# Shaping a minibinder against a Dietzia acetyltransferase

Our target is a GCN5-related N-acetyltransferase from Dietzia. Its site combines hydrophobic helical surfaces, several charged side chains and a proline-rich loop. The structures and binding effects we discuss all come from computation, not measurement.

Here is the target: MAAMVLRVDSSRNRRARSEGAVDVTGESTLDTGAGGHTSDLLPGSCARDPAVTNTVGMRTRHVSTVIHRSPAEVYVVASDHTTLASWASGLATAEAAVDGDSLIVDSPMGRVTVRFVPKNDFGILDHEVTLPDGNTVYNPLRVVPHPDGAEVIMSVRQLTDDDDAFEHDAATVAADLNRLKGLLEADRPPLPSSAPGLALPADIRVAGPSDAASLGRLLHAFNTEFDCPTPSPAEAAGRFERLLGREDVLAVVARLTHGREAGTDVGFAFLTLRPTPYWDGPLAQLEDLYVRPDLRAAGVGTAMLDRSVSEARRRGCEEMLINVDADDLGARRFYERHGFSDVDPDTGSGMRCYLRGLRAVGGSPGEVRSPVSR

And here is our 66-residue starting binder: MWELTKISAQYDMDDGVYVVAYFYENPDTGKIGLSLEQYTPDEFRELKENDDEFREYLTPREVLDA

In silico complex, binder last:
């Protein structure tokens, strides 16, 4: 397990390089605003003869792509009017004017207006394009659930009997949806490591054997919260007293500095530092990171993680591992925000942690499993 | 090199979290980058109330209060 993760470590600061490698404007296809697919219909279509407009037998094509993100993740990006130019048509200006729910785009045919339906919880991004002559075109655009994430579907209408213009519009939409997919599936830029801008209510320090009683209590509280088997506070304290004297472990503790509870220990991190043949120095494994529930929005978890990373670096660690259950969405968000990844950056493959019980007897439940792996 | 330009948020009814997109621009290349995060309602409220940078770049309230 560790060896597979360590191959990833050869890419010093890989998340930052991945962010720099993302080309969200890489498709140099036709320049269309907000799916501006009606612009190709203007030259050959006019209202001079009512019998020529809105002709019978015009086609619709549903152009779609599957994006490996949740529908909400896709919608929050796709509904942002200020970023439409980054994926929808590659507008030559990096910015179109925004007026409420409208986007004003300069085109070869003049200024067009794009007006979206109000933002909603149903994945609806339908919009209306108003051409310089005042004619409007309605474009259905939807984000729907898909087993592999989300599916984005745009309906392209053939508004004239010009089949080449219709095929061009459909191809432009397909290219735009691929750019949106690329933007959403790319590795993200590094976030600043700062938590939300609250004053930190706690001091963060490296724990010593004198902190064993607090760590025992906090470990018990952690496992109790997750309904996991746990040593008693006293049993855990005894183990921490022995563990914290070792050079191959590291613990960090958070203590409140203000208010009625000043002096109370409210969180901890526990790490093991193990040998690796891939560099001179250990590999850090984050075993536990716990903050008392009422303090989780106050930046204490971030501060403990930052302190742990800083201390691990000082001790010669070049990578830090964490095992997170796939269904623990909160923990996954936290670690991903702080630069951890569950994919191999060289191959893009998901990384797996596999567990095998080694006890000789019966395999009695409720003993011997790391709380992190639950 | 990456500069924060916009923060957008959407509530995800299925998972009961706010989904937040941080938009970045690389001024040297003009490329746009994303960072996606999820927050509990309490975490999101805390960011909205107490983080000046989050508020500065956050989208209009109408999207966030739906």

The binder meets the site mainly through three strands. Each mutant is built from, and compared with, the best binder so far, which we call the parent sequence.

## The strands and their surroundings

We begin with alanine 9 to arginine, tyrosine 39 to histidine and glutamate 43 to proline. The model expects binding to fall sharply. The binder's Glu43 rests against target Ala297, but the mutant cannot be placed reliably. Proline may disrupt the first helix, though we cannot separate the three changes.

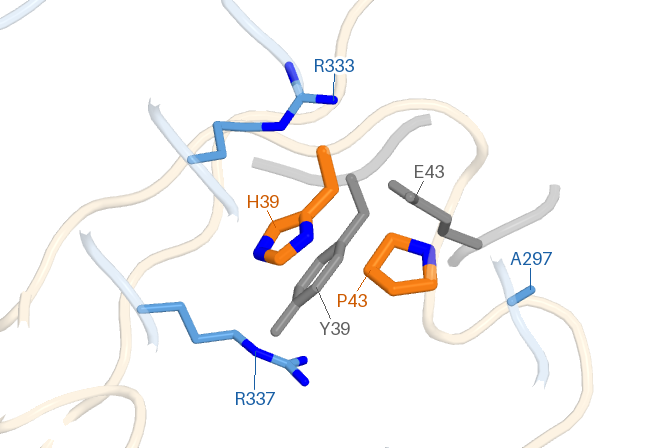
Glutamate 43 to proline and tyrosine 39 to histidine, old side chains gray and new orange, with target Ala297, Arg333 and Arg337 in blue. The close-ups each come from a single predicted structure, whose polar contacts are dashed; the text goes by what most predictions agree on, which may be fewer bonds.

Leucine 34 to glutamine, leucine 36 to arginine and threonine 40 to serine are flagged for a large predicted affinity loss. In the parent's third strand, Leu34 nestles against target Val77, Leu183 and Leu184, and Leu36 against target Glu73. No convincing complex emerges, perhaps because polar glutamine suits that hydrophobic patch poorly.

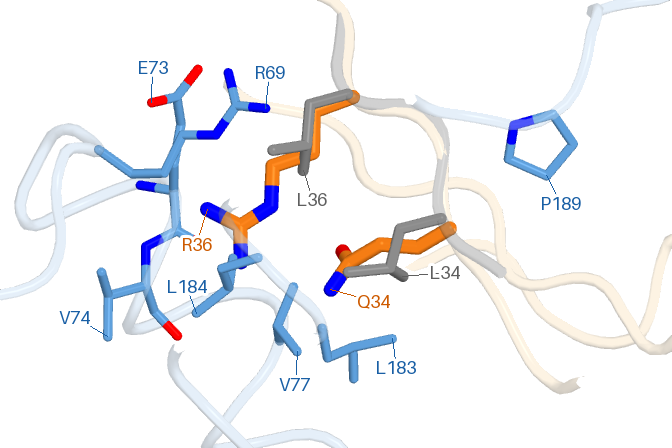
Leucine 34 to glutamine and leucine 36 to arginine, with target Glu73, Val77, Leu183 and Leu184.

Take valine 19 to threonine with glutamate 37 to glutamine. The computed verdict is neutral. Threonine, shaped much like valine, still meets target Ala72 and Glu73 and adds Val76. Glutamine keeps target Leu191 but leaves Arg337 as the binder shifts. We keep the parent sequence.

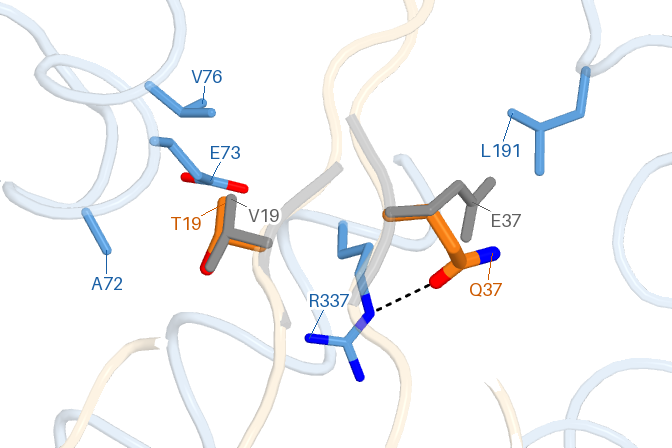
Valine 19 to threonine and glutamate 37 to glutamine, with target Ala72, Glu73, Val76, Leu191 and Arg337.

With aspartate 65 to arginine, predicted binding holds. This loop position has no lasting partner in the parent, and arginine brings it near the likewise positive target Lys119. Any repulsion seems tolerable, but the mutation is not kept.

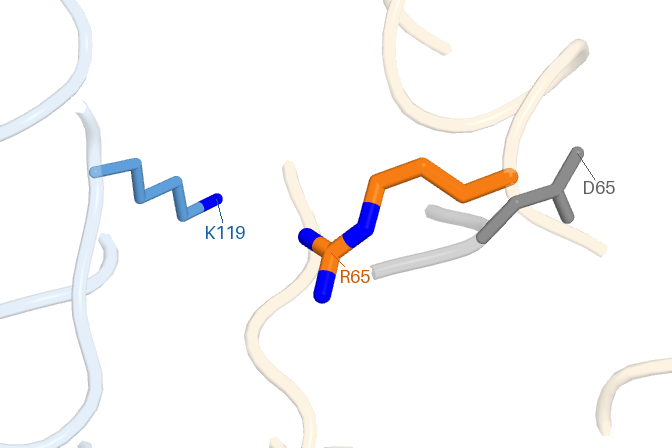
Aspartate 65 to arginine, with target Lys119.

## Around the target's arginines

The mutant combining serine 35 to asparagine, glutamine 38 to aspartate and glutamate 43 to glutamine is predicted to bind far more avidly, and becomes the parent sequence. Position 38 exchanges contact with target Arg333 for a salt bridge to Arg337, despite the target's negative Glu73 nearby. Binder Gln43 now hydrogen-bonds to the backbone of target Ala297, while position 35 keeps its partners. The new polar links plausibly help, but the binder also shifts, and no mutation is tested alone.

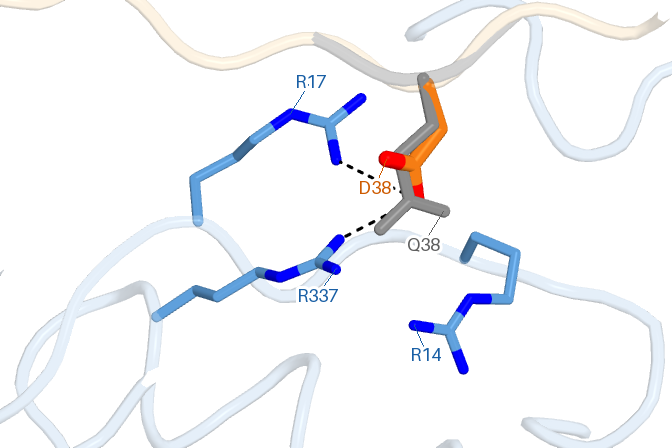
Glutamine 38 to aspartate, with target Arg14, Arg17 and Arg337.

Here we examine glutamate 37 to arginine. Modelled binding is diminished. Glutamate only grazes target Arg188; arginine leans on target Leu191, while the binder's Gln43 loses its hydrogen bond. Positive charge may be unwelcome near Arg188, which would fit the earlier tolerance of neutral glutamine.

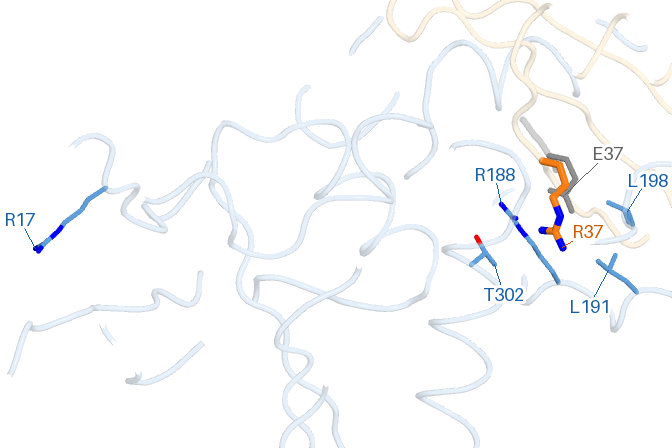
Glutamate 37 to arginine, with target Arg17, Arg188 and Leu191.

## The first strand and the target's aspartates

For glutamine 10 to valine, aspartate 38 to glutamine and arginine 61 to phenylalanine, the model expects binding to fall. Valine cannot reproduce glutamine's hydrogen bonds to target Asp121 and the Asn120 backbone, and the salt bridge to target Arg337 disappears. Either loss could matter; position 61 stays peripheral.

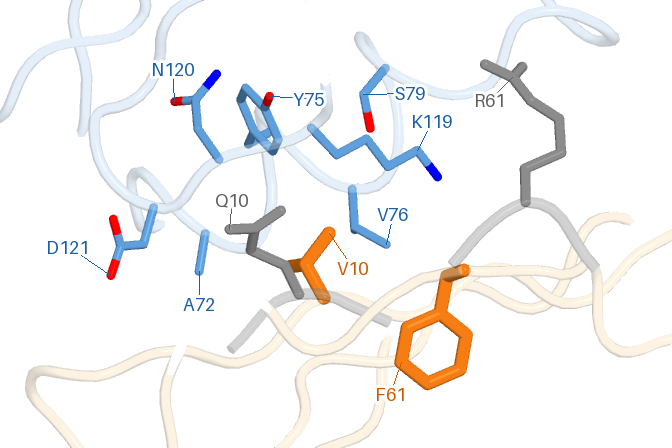
Glutamine 10 to valine and arginine 61 to phenylalanine, with target Tyr75, Val76, Lys119, Asn120 and Asp121.

Tryptophan 2 to asparagine and serine 8 to arginine are flagged for a predicted affinity gain, and both are carried forward. Serine's hydrogen bond to target Asp80 becomes a salt bridge, and binder Lys6 gains hydrogen bonds to target Thr82 and Thr83. These may outweigh position 2's reduced contact with target Pro189.

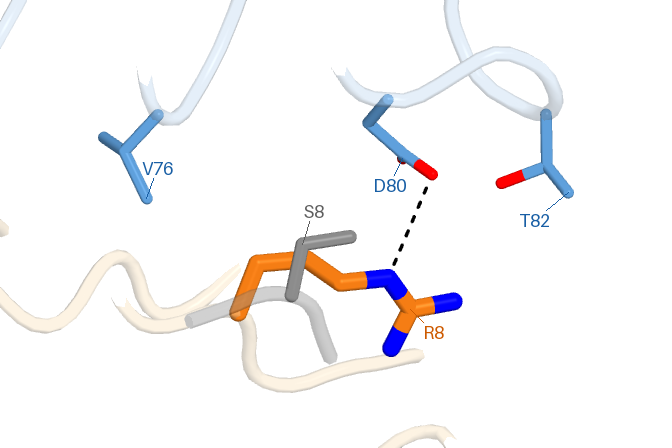
Serine 8 to arginine, with target Val76, Asp80 and Thr82.

## The proline-rich loop

Now take tyrosine 24 to phenylalanine. The computed verdict is neutral, so tyrosine stays. Either ring lies against target Pro189 and Pro192, and phenylalanine adds Leu191. The hydroxyl appears dispensable.

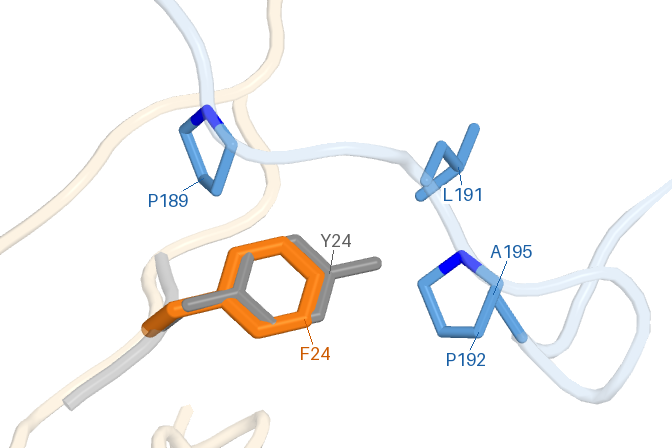
Tyrosine 24 to phenylalanine, with target Pro189, Leu191 and Pro192.

With tyrosine 22 to glycine, predicted binding worsens greatly. This second-strand tyrosine touches target Pro196 and Leu198 and hydrogen-bonds to the Pro196 backbone. Without it, the binder finds no dependable placement. Glycine removes the whole side chain and may also loosen the strand.

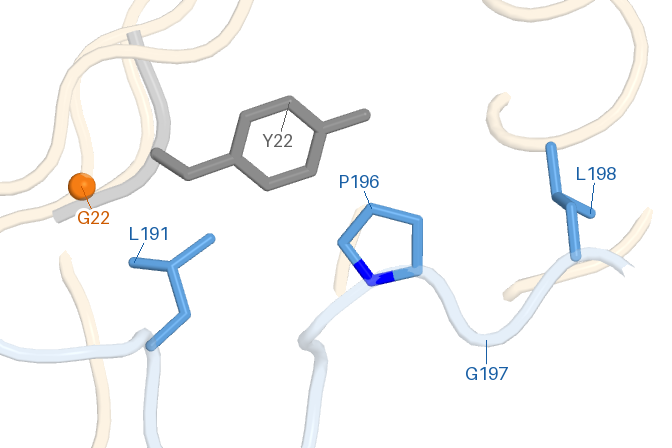
Tyrosine 22 to glycine, with target Pro196, Gly197 and Leu198.

## Across the sheet and out to the tail

The mutant with arginine 8 to serine and tyrosine 11 to phenylalanine is expected to bind far less avidly than the parent sequence. The salt bridge to target Asp80 reverts to a hydrogen bond, position 11 withdraws from target Asp121, and binder Lys6 loses its bonds to the threonines. The binder shifts, and either mutation could be responsible.

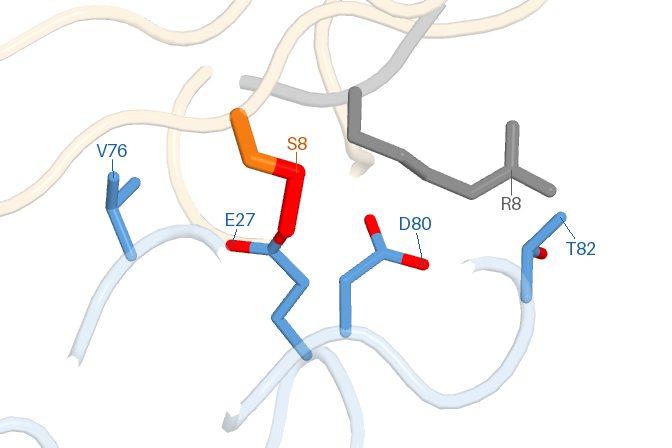
Arginine 8 to serine, with target Val76, Asp80 and Thr82.

Here we examine glutamine 10 to methionine, leucine 34 to valine and phenylalanine 54 to methionine. Modelled binding is greatly diminished. Position 10 keeps its packing but loses its hydrogen bonds, and the shorter valine no longer reaches target Leu184. Both losses may contribute, while position 54 still meets target Pro196.

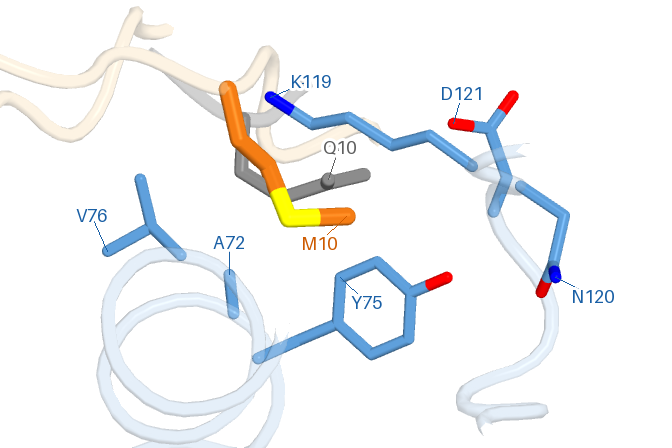
Glutamine 10 to methionine, with target Ala72, Tyr75, Val76, Asn120 and Asp121.

For threonine in the tail, the mutation valine 63 to threonine, the model expects binding to rise, giving us a new parent sequence. Valine has no consistent partner, whereas threonine settles against target Ala97. Elsewhere, binder Gln43 and Leu47 pick up target Leu198 as other contacts lapse. These small exchanges do not clearly explain the gain.

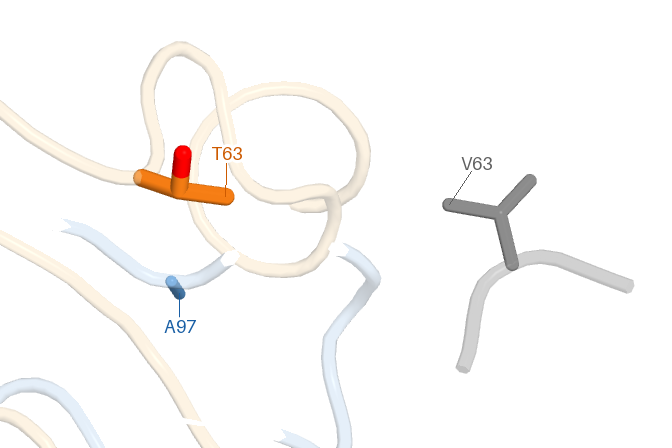
Valine 63 to threonine, with target Ala97.

Tyrosine 22 to glutamate and leucine 64 to lysine are flagged for a large predicted affinity loss. Position 22 trades its hydrogen bond to target Pro196 for a salt bridge with Arg333, and the binder shifts. Position 64 loses only glancing contact with target Ala96 and Ala97. A new salt bridge, it seems, need not repay what is given up.

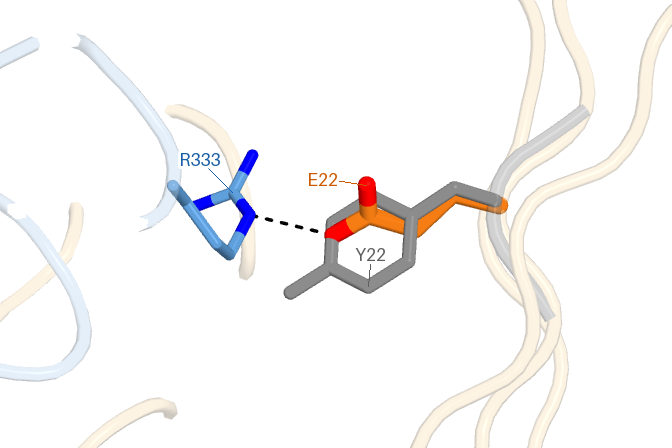
Tyrosine 22 to glutamate, with target Arg333.

Take glutamine 10 to isoleucine on its own. The computed verdict is a large loss. Isoleucine still sits against target Ala72, Tyr75 and Val76, but cannot hydrogen-bond to Asn120 or Asp121, and the binder moves. Together with the valine and methionine mutants, this suggests that packing cannot replace glutamine's amide.

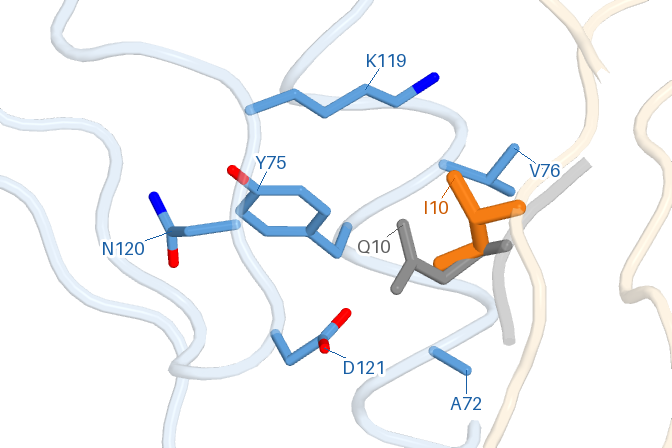
Glutamine 10 to isoleucine, with target Ala72, Tyr75, Val76, Asn120 and Asp121.

## The whole interface

Our best design carries tryptophan 2 to asparagine, serine 8 to arginine, serine 35 to asparagine, glutamine 38 to aspartate, glutamate 43 to glutamine and valine 63 to threonine. It is predicted to bind far better than the starting binder, through a confidently modelled interface.

Its sequence is: MNELTKIRAQYDMDDGVYVVAYFYENPDTGKIGLNLEDYTPDQFRELKENDDEFREYLTPRETLDA

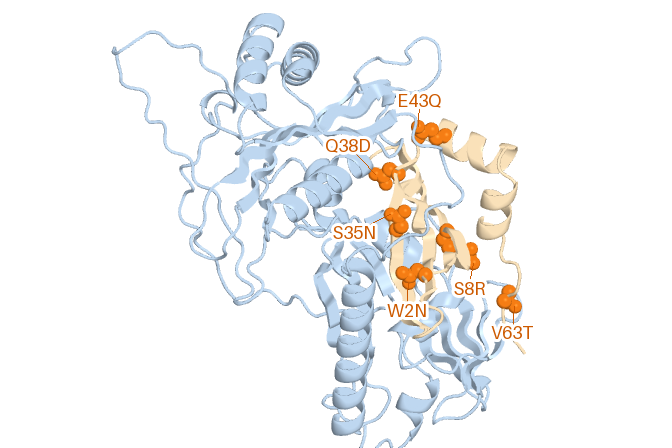
The final complex, target pale blue and binder pale orange, with side chains that differ from the start as orange spheres.

So what does this target want? From single mutations, the predictions favor glutamine at binder position 10, for hydrogen bonding; tyrosine at 22, against the proline-rich loop; and threonine at 63. Either tyrosine or phenylalanine serves at 24.

Less directly, from combined mutations, they favor arginine at 8 facing target Asp80, aspartate at 38 facing target Arg337, glutamine at 43 by target Ala297, and leucine at 34 on the hydrophobic patch.

They argue against hydrophobic replacements at 10, losing the tyrosine at 22 and arginine at 37, and more tentatively against a shorter or polar residue at 34 and proline in the first helix.